# Designing a minibinder for 2-amino-4-hydroxy-6-hydroxymethyldihydropteridine diphosphokinase

The target, from an Oscillospiraceae bacterium: MMKAIVSLGANLGEREAALNTALRLLDALPATRLLRVSSMYETEAVGVPDSQPDYLNCVAEVESRFSPEMLLGMCLGIETSLGRTRPGEKSPRLIDIDLLLCADESGEMIRHDSWELILPHPRMHERLFVLAPLKELFPDESVFGMDFSVAFSECSGQRIKPL

The starting binder: MTLTLEDIEVDNRKGPFRLFIGVVDADDPDTILLQEIIQFDDVKAGDRVNATRTLDVPKGSRVLAMASNGELVADEIVQ

Structure prediction before any mutation:
């Protein structure tokens, strides 16, 4: 089975309930199983005014027989089932699920570069709300052979706390 | 079976629009019988697309199809 690391975030409504529901739906996907989940972390919204709601974020490790692109499609379905967006509005999202990293059955990191899916995720190195929960699951600061210790240390100016 | 996906709205997005099709075994949901991605390159937001696929899979198999906009466009049991 392929392994994948996903990031889940919510900043509106019942944030913890939304994350828990998304995790349950992720574990319920065909040919897919949730392996581990980080604690939830509360973070300030990056690059937005202080008046925006704070995010809750977690990171999950899953295994799946689906390809990375198919898993992305299934994650898009989960977002929609939780009322991700209303047509024609740029409203804040109820939940975001991002595919960060994949490893093949041999444990080798999968690199992918398409318009809808870039692996490793191109912005994960800038985001403490990804790197802090990721370090909880991977205390050695390495995931699928990718060292993130420098990136983690460079995010020290961002504010985060465990929920 | 013949899977027919009709009248799917392309969302307001940039890049290709995709349909993600997965078929899993009826008795073992850990067994993927088929996975296929259909890409539409020359579409724009508001366009509507159709797709038809002949799937060589057993009766009772579960067919799932998702669109790039996150819409579940099929969740069917092969008759």
């Amino acid at each position: 089975m392929m392994k994948a690391i996903v990031s889940l975030g919510a900043n509106l409504g019942e944030r913890e309930a939304a994350l828990n529901t998304a995790l349950r739906l992720l574990d319920a996907l065909p040919a897919t199983r949730l392996l581990r989940v980080s604690s939830m972390y509360e973070t300030e919204a990056v690059g937005v005014p202080d008046s925006q709601p704070d995010y809750l974020n977690c990171v999950a490790e899953v295994e799946s027989r689906f390809s990375p692109e198919m898993l992305l499609g299934m994650c898009l379905g989960i977002e929609t089932s939780l009322g991700r967006t209303r047509p024609g509005e740029k409203s804040p999202r109820l939940i975001d699920i991002d595919l960060l990293l994949c490893a093949d059955e041999s444990g080798e990191m999968i690199r992918h570069d398409s318009w809808e899916l870039i692996l490793p995720h191109p912005r994960m190195h800038e985001r403490l709300f990804v790197l802090a929960p990721l370090k909880e699951l991977f205390p050695d600061e390495s995931v699928f052979g990718m060292d993130f210790s420098v990136a983690f240390s460079e995010c020290s100016g961002q504010r985060i706390k465990p929920l | 079976m013949t899977l027919t996906l009709e009248d799917i709205e392309v969302d307001n997005r940039k890049g290709p629009f995709r349909l993600f099709i997965g078929v899993v075994d009826a008795d073992d949901p850990d067994t993927i019988l088929l996975q296929e991605i259909i890409q539409f390159d020359d579409v724009k937001a508001g366009d509507r697309v159709n797709a038809t696929r002949t799937l060589d899979v057993p009766k009772g198999s579960r067919v799932l199809a998702m669109a790039s906009n996150g819409e579940l466009v099929a969740d069917e049991i092969v008759q």

Every structure and binding outcome here comes from computation, not experiment.

## 1. F20W and P29L

What happens when the binder takes on F20W and P29L?

Prediction: The mutant ranks far worse, so the starting binder remains the working design. Its Phe20, on strand 2, rests against target Glu69, Met70 and Gly73, while its loop residue Pro29 shares a backbone hydrogen bond with target Ala31. The mutant has no reliable pose. Tryptophan may be too bulky, or losing proline may loosen the loop.

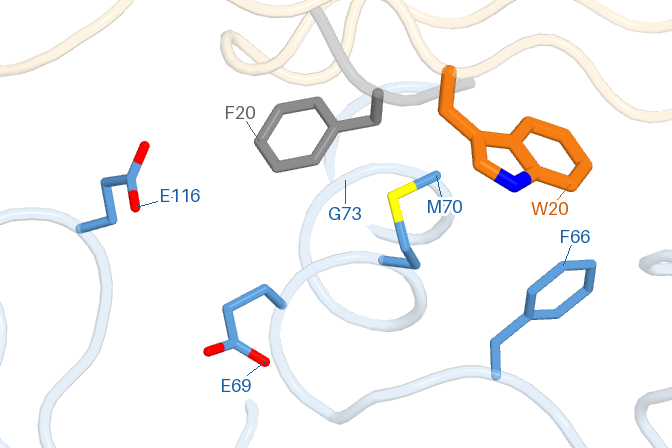
F20W near target Glu69, Met70 and Gly73, with the old side chain gray, the new one orange and target residues blue. The close-ups each come from a single predicted structure, whose polar contacts are dashed; the description keeps to bonds found in a majority of the models.

## 2. D30K and S68D

How do the charge changes D30K and S68D fare?

Prediction: Predicted binding is much weaker. In the working design's loops, the Asp30 backbone hydrogen-bonds to target Arg65, and Ser68 bonds to target Glu116. The mutant cannot be placed confidently. Each change could bring like charges together, so either may cause repulsion.

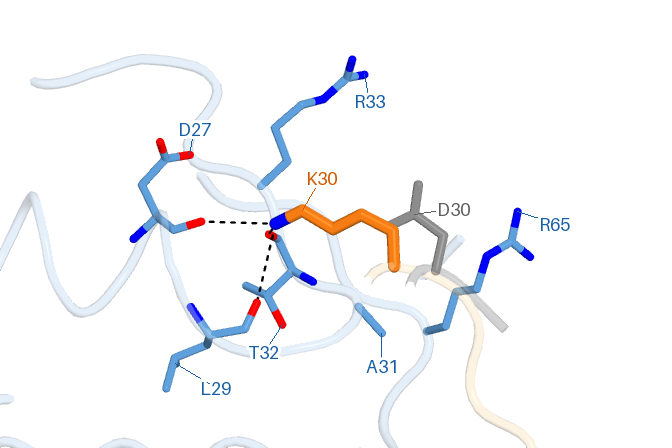
D30K near target Ala31, Arg33 and Arg65.

## 3. Q35A and L72Q

What do Q35A and L72Q do?

Prediction: The pair is expected to hurt. Binder Gln35, on strand 3, lies against target Phe66 and Met70 and hydrogen-bonds to target Ser67, including its backbone. Binder Leu72, in a loop, has no lasting contact. No dependable pose emerges, plausibly because alanine cannot supply glutamine's hydrogen bonds.

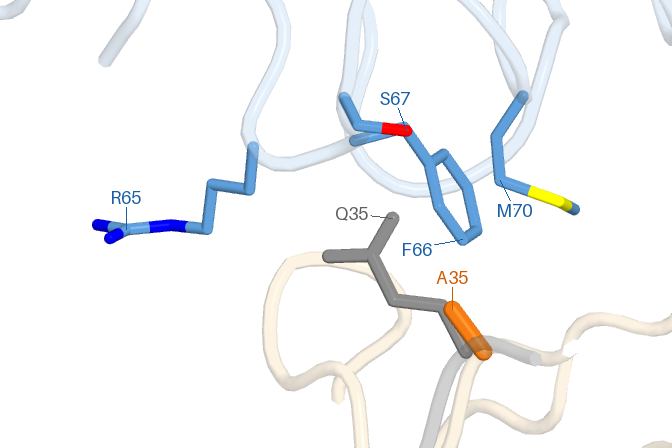
Q35A beside target Phe66, Ser67 and Met70.

## 4. I32V and A45N

Where do the loop changes I32V and A45N leave the binder?

Prediction: Predicted affinity is much higher, and this mutant becomes the working design. Binder Ile32 touches target Ala31, Arg65 and Phe66; valine keeps the latter two. Binder Val24 gains target Phe66, while binder Ile37 loses target Met70. The shorter valine may let the binder settle differently, though A45N could contribute despite having no steady contact before or after.

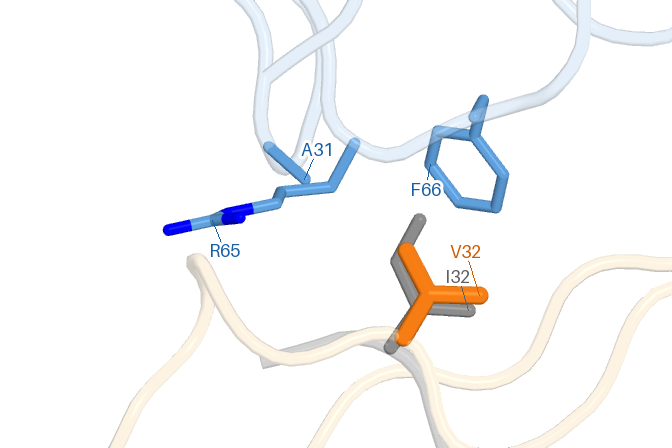
I32V with target Ala31, Arg65 and Phe66.

## 5. G22E and Q35R

What follows from putting charges on the binder's strands with G22E and Q35R?

Prediction: This mutant ranks far lower. Binder Gly22 grazes target Phe66 and Met70, and binder Gln35 meets target Phe66 and Ser67. With both replaced, the pose is uncertain. Glutamate probably suits that hydrophobic patch poorly, and arginine may not reproduce the bonds to Ser67.

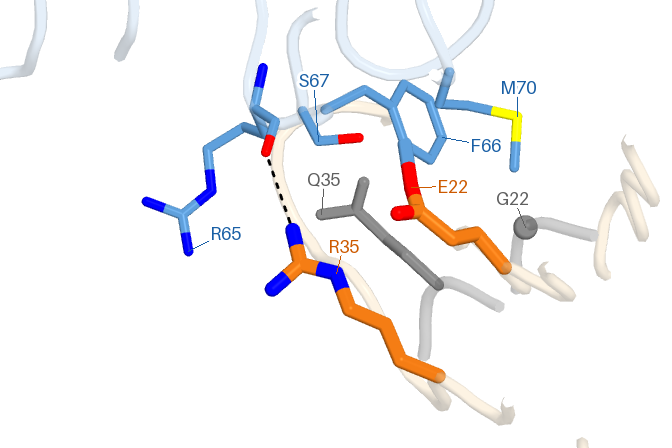
G22E and Q35R around target Phe66, Ser67 and Met70.

## 6. R13E and N69D

How does the binder respond to two acidic loop residues, R13E and N69D?

Prediction: Predicted binding is weaker. Binder Arg13, initially salt-bridged to target Glu116, by now only brushes target Leu76; its replacement brushes target Arg93. Binder position 69 keeps its backbone hydrogen bond to target Thr80. These contacts do not explain the decline.

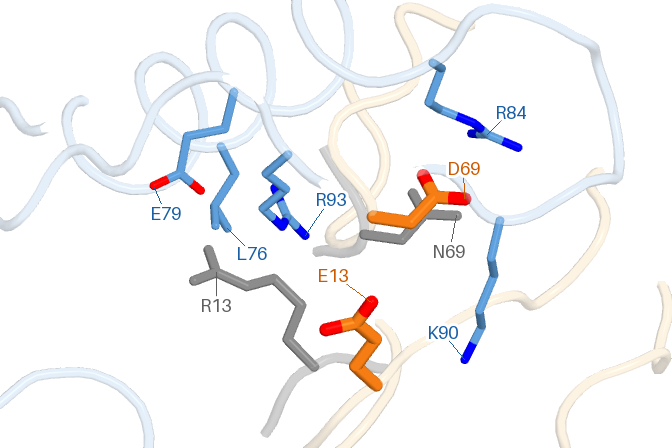
R13E and N69D with target Leu76, Glu79 and Arg93.

## 7. K14G and G22P

Do K14G and G22P help or hurt?

Prediction: They are expected to help, and both enter the working design. On binder strand 2, Pro22 sits against target Phe66 and Met70, which glycine hardly reaches. Binder loop position 14 still lacks steady contact, and binder Leu64 loses target Pro30. Proline's nonpolar ring may fill a gap, although its effect is not separated from that of K14G.

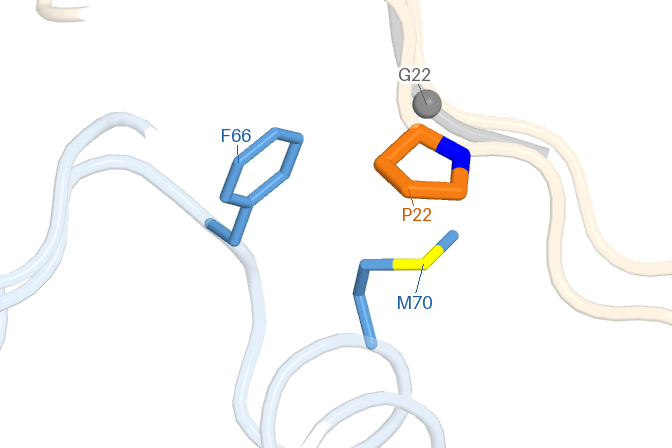
G22P beside target Phe66 and Met70.

## 8. R13M and V32G

What comes of pairing R13M with V32G?

Prediction: Predicted affinity is far lower. In the working design, Arg13 now has no stable partner, whereas Val32 leans on target Arg65 and Phe66. The mutant yields no trustworthy pose. Losing valine's side chain and making that loop more flexible seems the likelier cause.

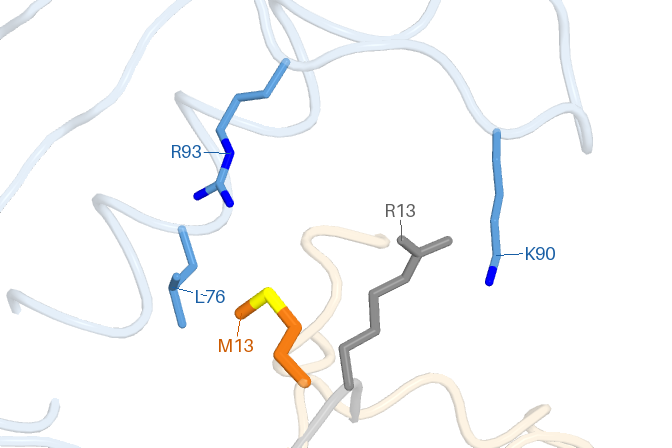
R13M, overlaid on the earlier design's pose, near target Leu76, Lys90 and Arg93.

## 9. R13E and V73L

How does R13E fare alongside V73L?

Prediction: The mutant ranks higher and becomes the working design. Neither binder position 13 nor 73, on strand 6, touches the target steadily before or after. Elsewhere, binder Pro22 gains target Met74 and binder Leu64 regains target Pro30, suggesting an indirect effect. This casts suspicion on N69D in mutant 6, though the surrounding sequence differs.

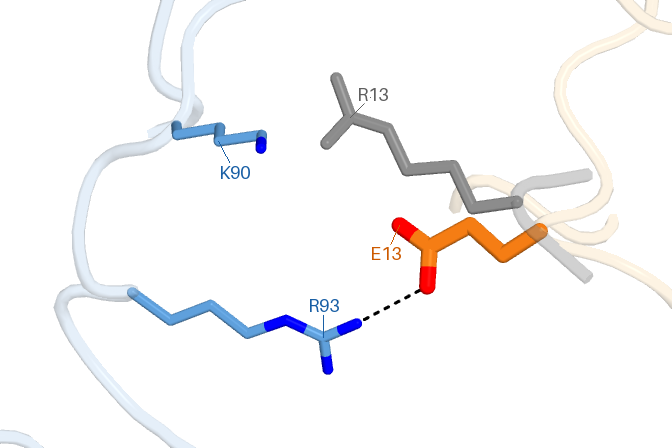
R13E with target Lys90 and Arg93.

## 10. I21M and Q35E

What is the effect of the strand changes I21M and Q35E?

Prediction: The mutant ranks worse. Binder residue 21 skims target Met70 either way. Binder Glu35 keeps the hydrogen bonds to target Ser67 and the contact with Phe66, and adds packing against Ser67 and Met70, but binder Leu64 loses target Pro30. Partly burying a charge may cost more than the added packing returns.

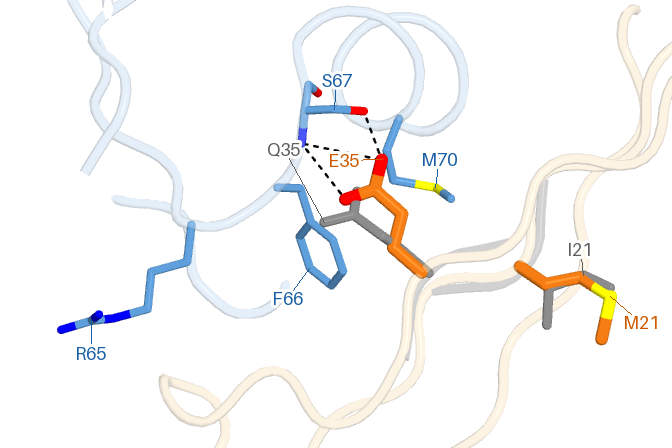
I21M and Q35E near target Phe66, Ser67 and Met70.

## 11. V24A and E71D

What if V24A and E71D shorten two binder side chains?

Prediction: Predicted binding is far weaker. Binder Val24, on strand 2, nestles against target Pro30 and Phe66, while binder Glu71, in a loop, just reaches target Thr80. The mutant's placement is unreliable. Alanine may be too small to span the two target rings.

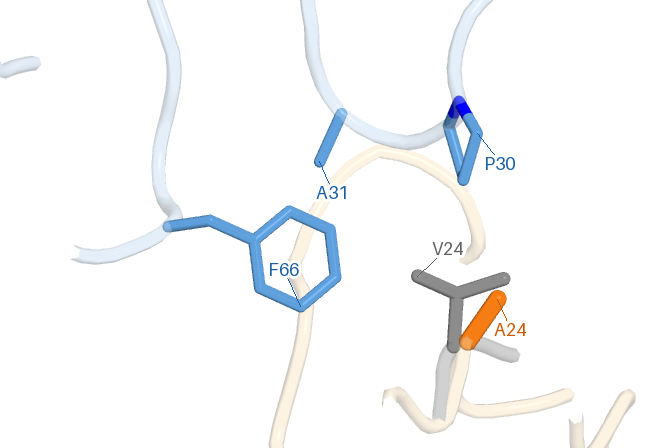
V24A, superimposed on the earlier design's pose, with target Pro30, Ala31 and Phe66.

## 12. P16R and I21K

How do two positive charges, P16R and I21K, affect the binder?

Prediction: They are expected to hurt greatly. Binder loop residue Pro16 lies against target Trp115 and Glu116, and binder Ile21 lightly touches target Met70. No convincing pose remains. Although arginine could in principle pair with Glu116, it gives up proline's compact ring; lysine may also disturb strand 2.

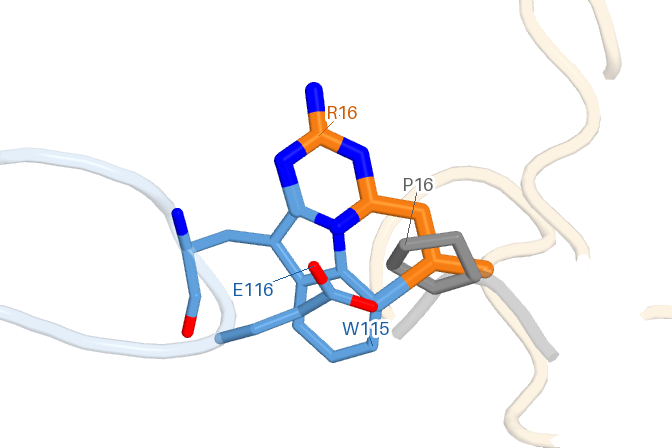
P16R beside target Trp115 and Glu116.

## 13. V24A and E36F

What happens when V24A comes with E36F?

Prediction: The mutant ranks far lower. Binder Glu36, on strand 3, only grazes target Met70, and the mutant cannot be positioned with confidence. Since both V24A mutants drop steeply, losing valine's contact with target Pro30 and Phe66 is a plausible shared cause, though neither isolates it.

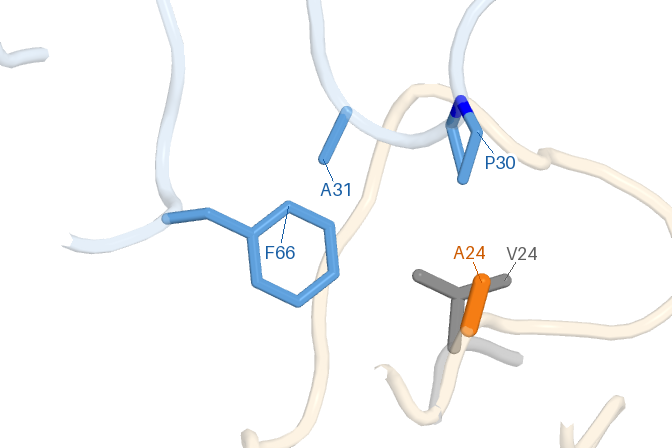
V24A, placed on the earlier design's pose, near target Pro30, Ala31 and Phe66.

## 14. E13A and V32A

Where do two alanines, E13A and V32A, take the binder?

Prediction: Predicted affinity is much lower. Binder position 13 still has no steady contact, but the pose shifts: binder residue 32 leaves target Arg65 and Phe66 and merely brushes the target helix at Glu69, Met70, Gly73 and Met74. Binder Arg18 stops packing against target Glu116, and binder Asp30 loses its bond to target Arg65. Together with V32G, this suggests that position 32 needs more bulk than alanine offers.

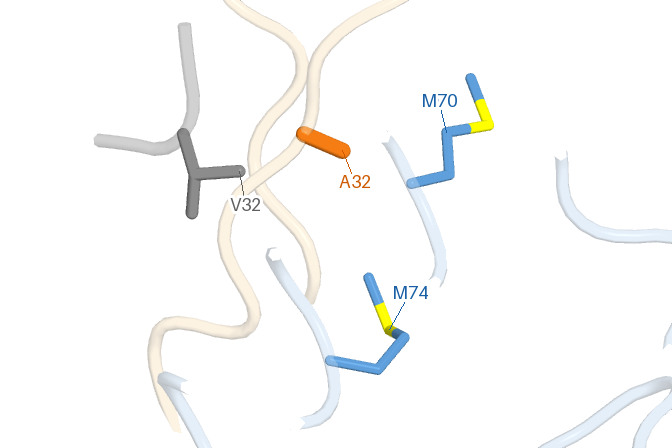
V32A, with the old binder overlaid on the new pose, near target Met70 and Met74.

## 15. N69S and G70S

What do the neighboring serines N69S and G70S do?

Prediction: The mutant ranks far worse. Binder Asn69's backbone hydrogen bond to target Thr80 fades to a light touch. Binder Gly70 skims target Leu76, Gly77 and Thr80, while serine skims only Thr80. Binder Pro22 and Leu64 also lose target Met74 and Pro30, respectively. Asparagine and glycine readily adopt unusual backbone angles, so replacing them may reshape the loop.

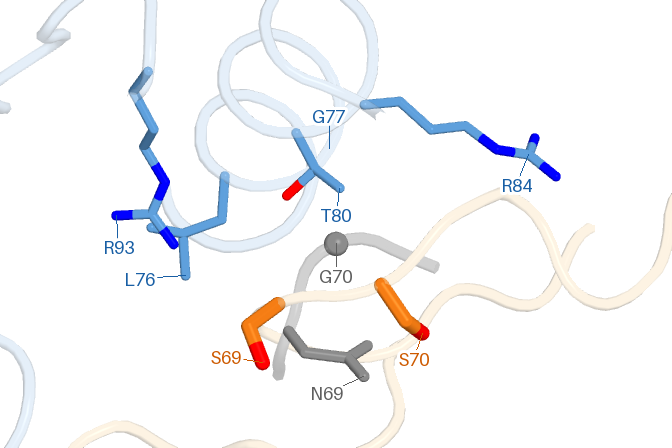
N69S and G70S with target Leu76, Gly77 and Thr80.

## What the predictions favor

The best design overall is mutant 9, which carries R13E, K14G, G22P, I32V, A45N and V73L and ranks far better than the start.

Its sequence: MTLTLEDIEVDNEGGPFRLFIPVVDADDPDTVLLQEIIQFDDVKNGDRVNATRTLDVPKGSRVLAMASNGELLADEIVQ

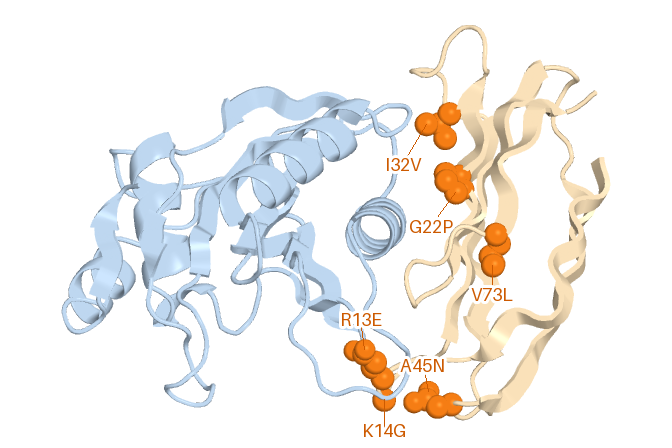
The final complex, with the target pale blue, the binder pale orange and side chains that differ from the start as orange spheres.

The predictions favor a largely nonpolar binder face. Its Phe20 covers target Met70 and Gly73, its Pro22 meets target Phe66, Met70 and Met74, and its compact, branched Val24 and Val32 also touch Phe66. Binder Pro16, Ile37, Leu64 and Met66 extend the packing to target Trp115, Glu69, Pro30 and Met74, respectively.

Polar contacts complete the modelled interface. Binder Gln35 offers a neutral amide to target Ser67, and binder Arg18 forms a salt bridge with target Glu116. Backbone hydrogen bonds link binder Pro29, Asp30 and Asn69 to target Ala31, Arg65 and Thr80.

Because the changes come in pairs, lessons about single positions remain inferences. With that caution, the predictions disfavor shrinking binder Val24 or Val32, enlarging Phe20, replacing Gln35, putting charge at positions 16 or 22, bringing like charges together across the interface, and altering the Asn69–Gly70 loop.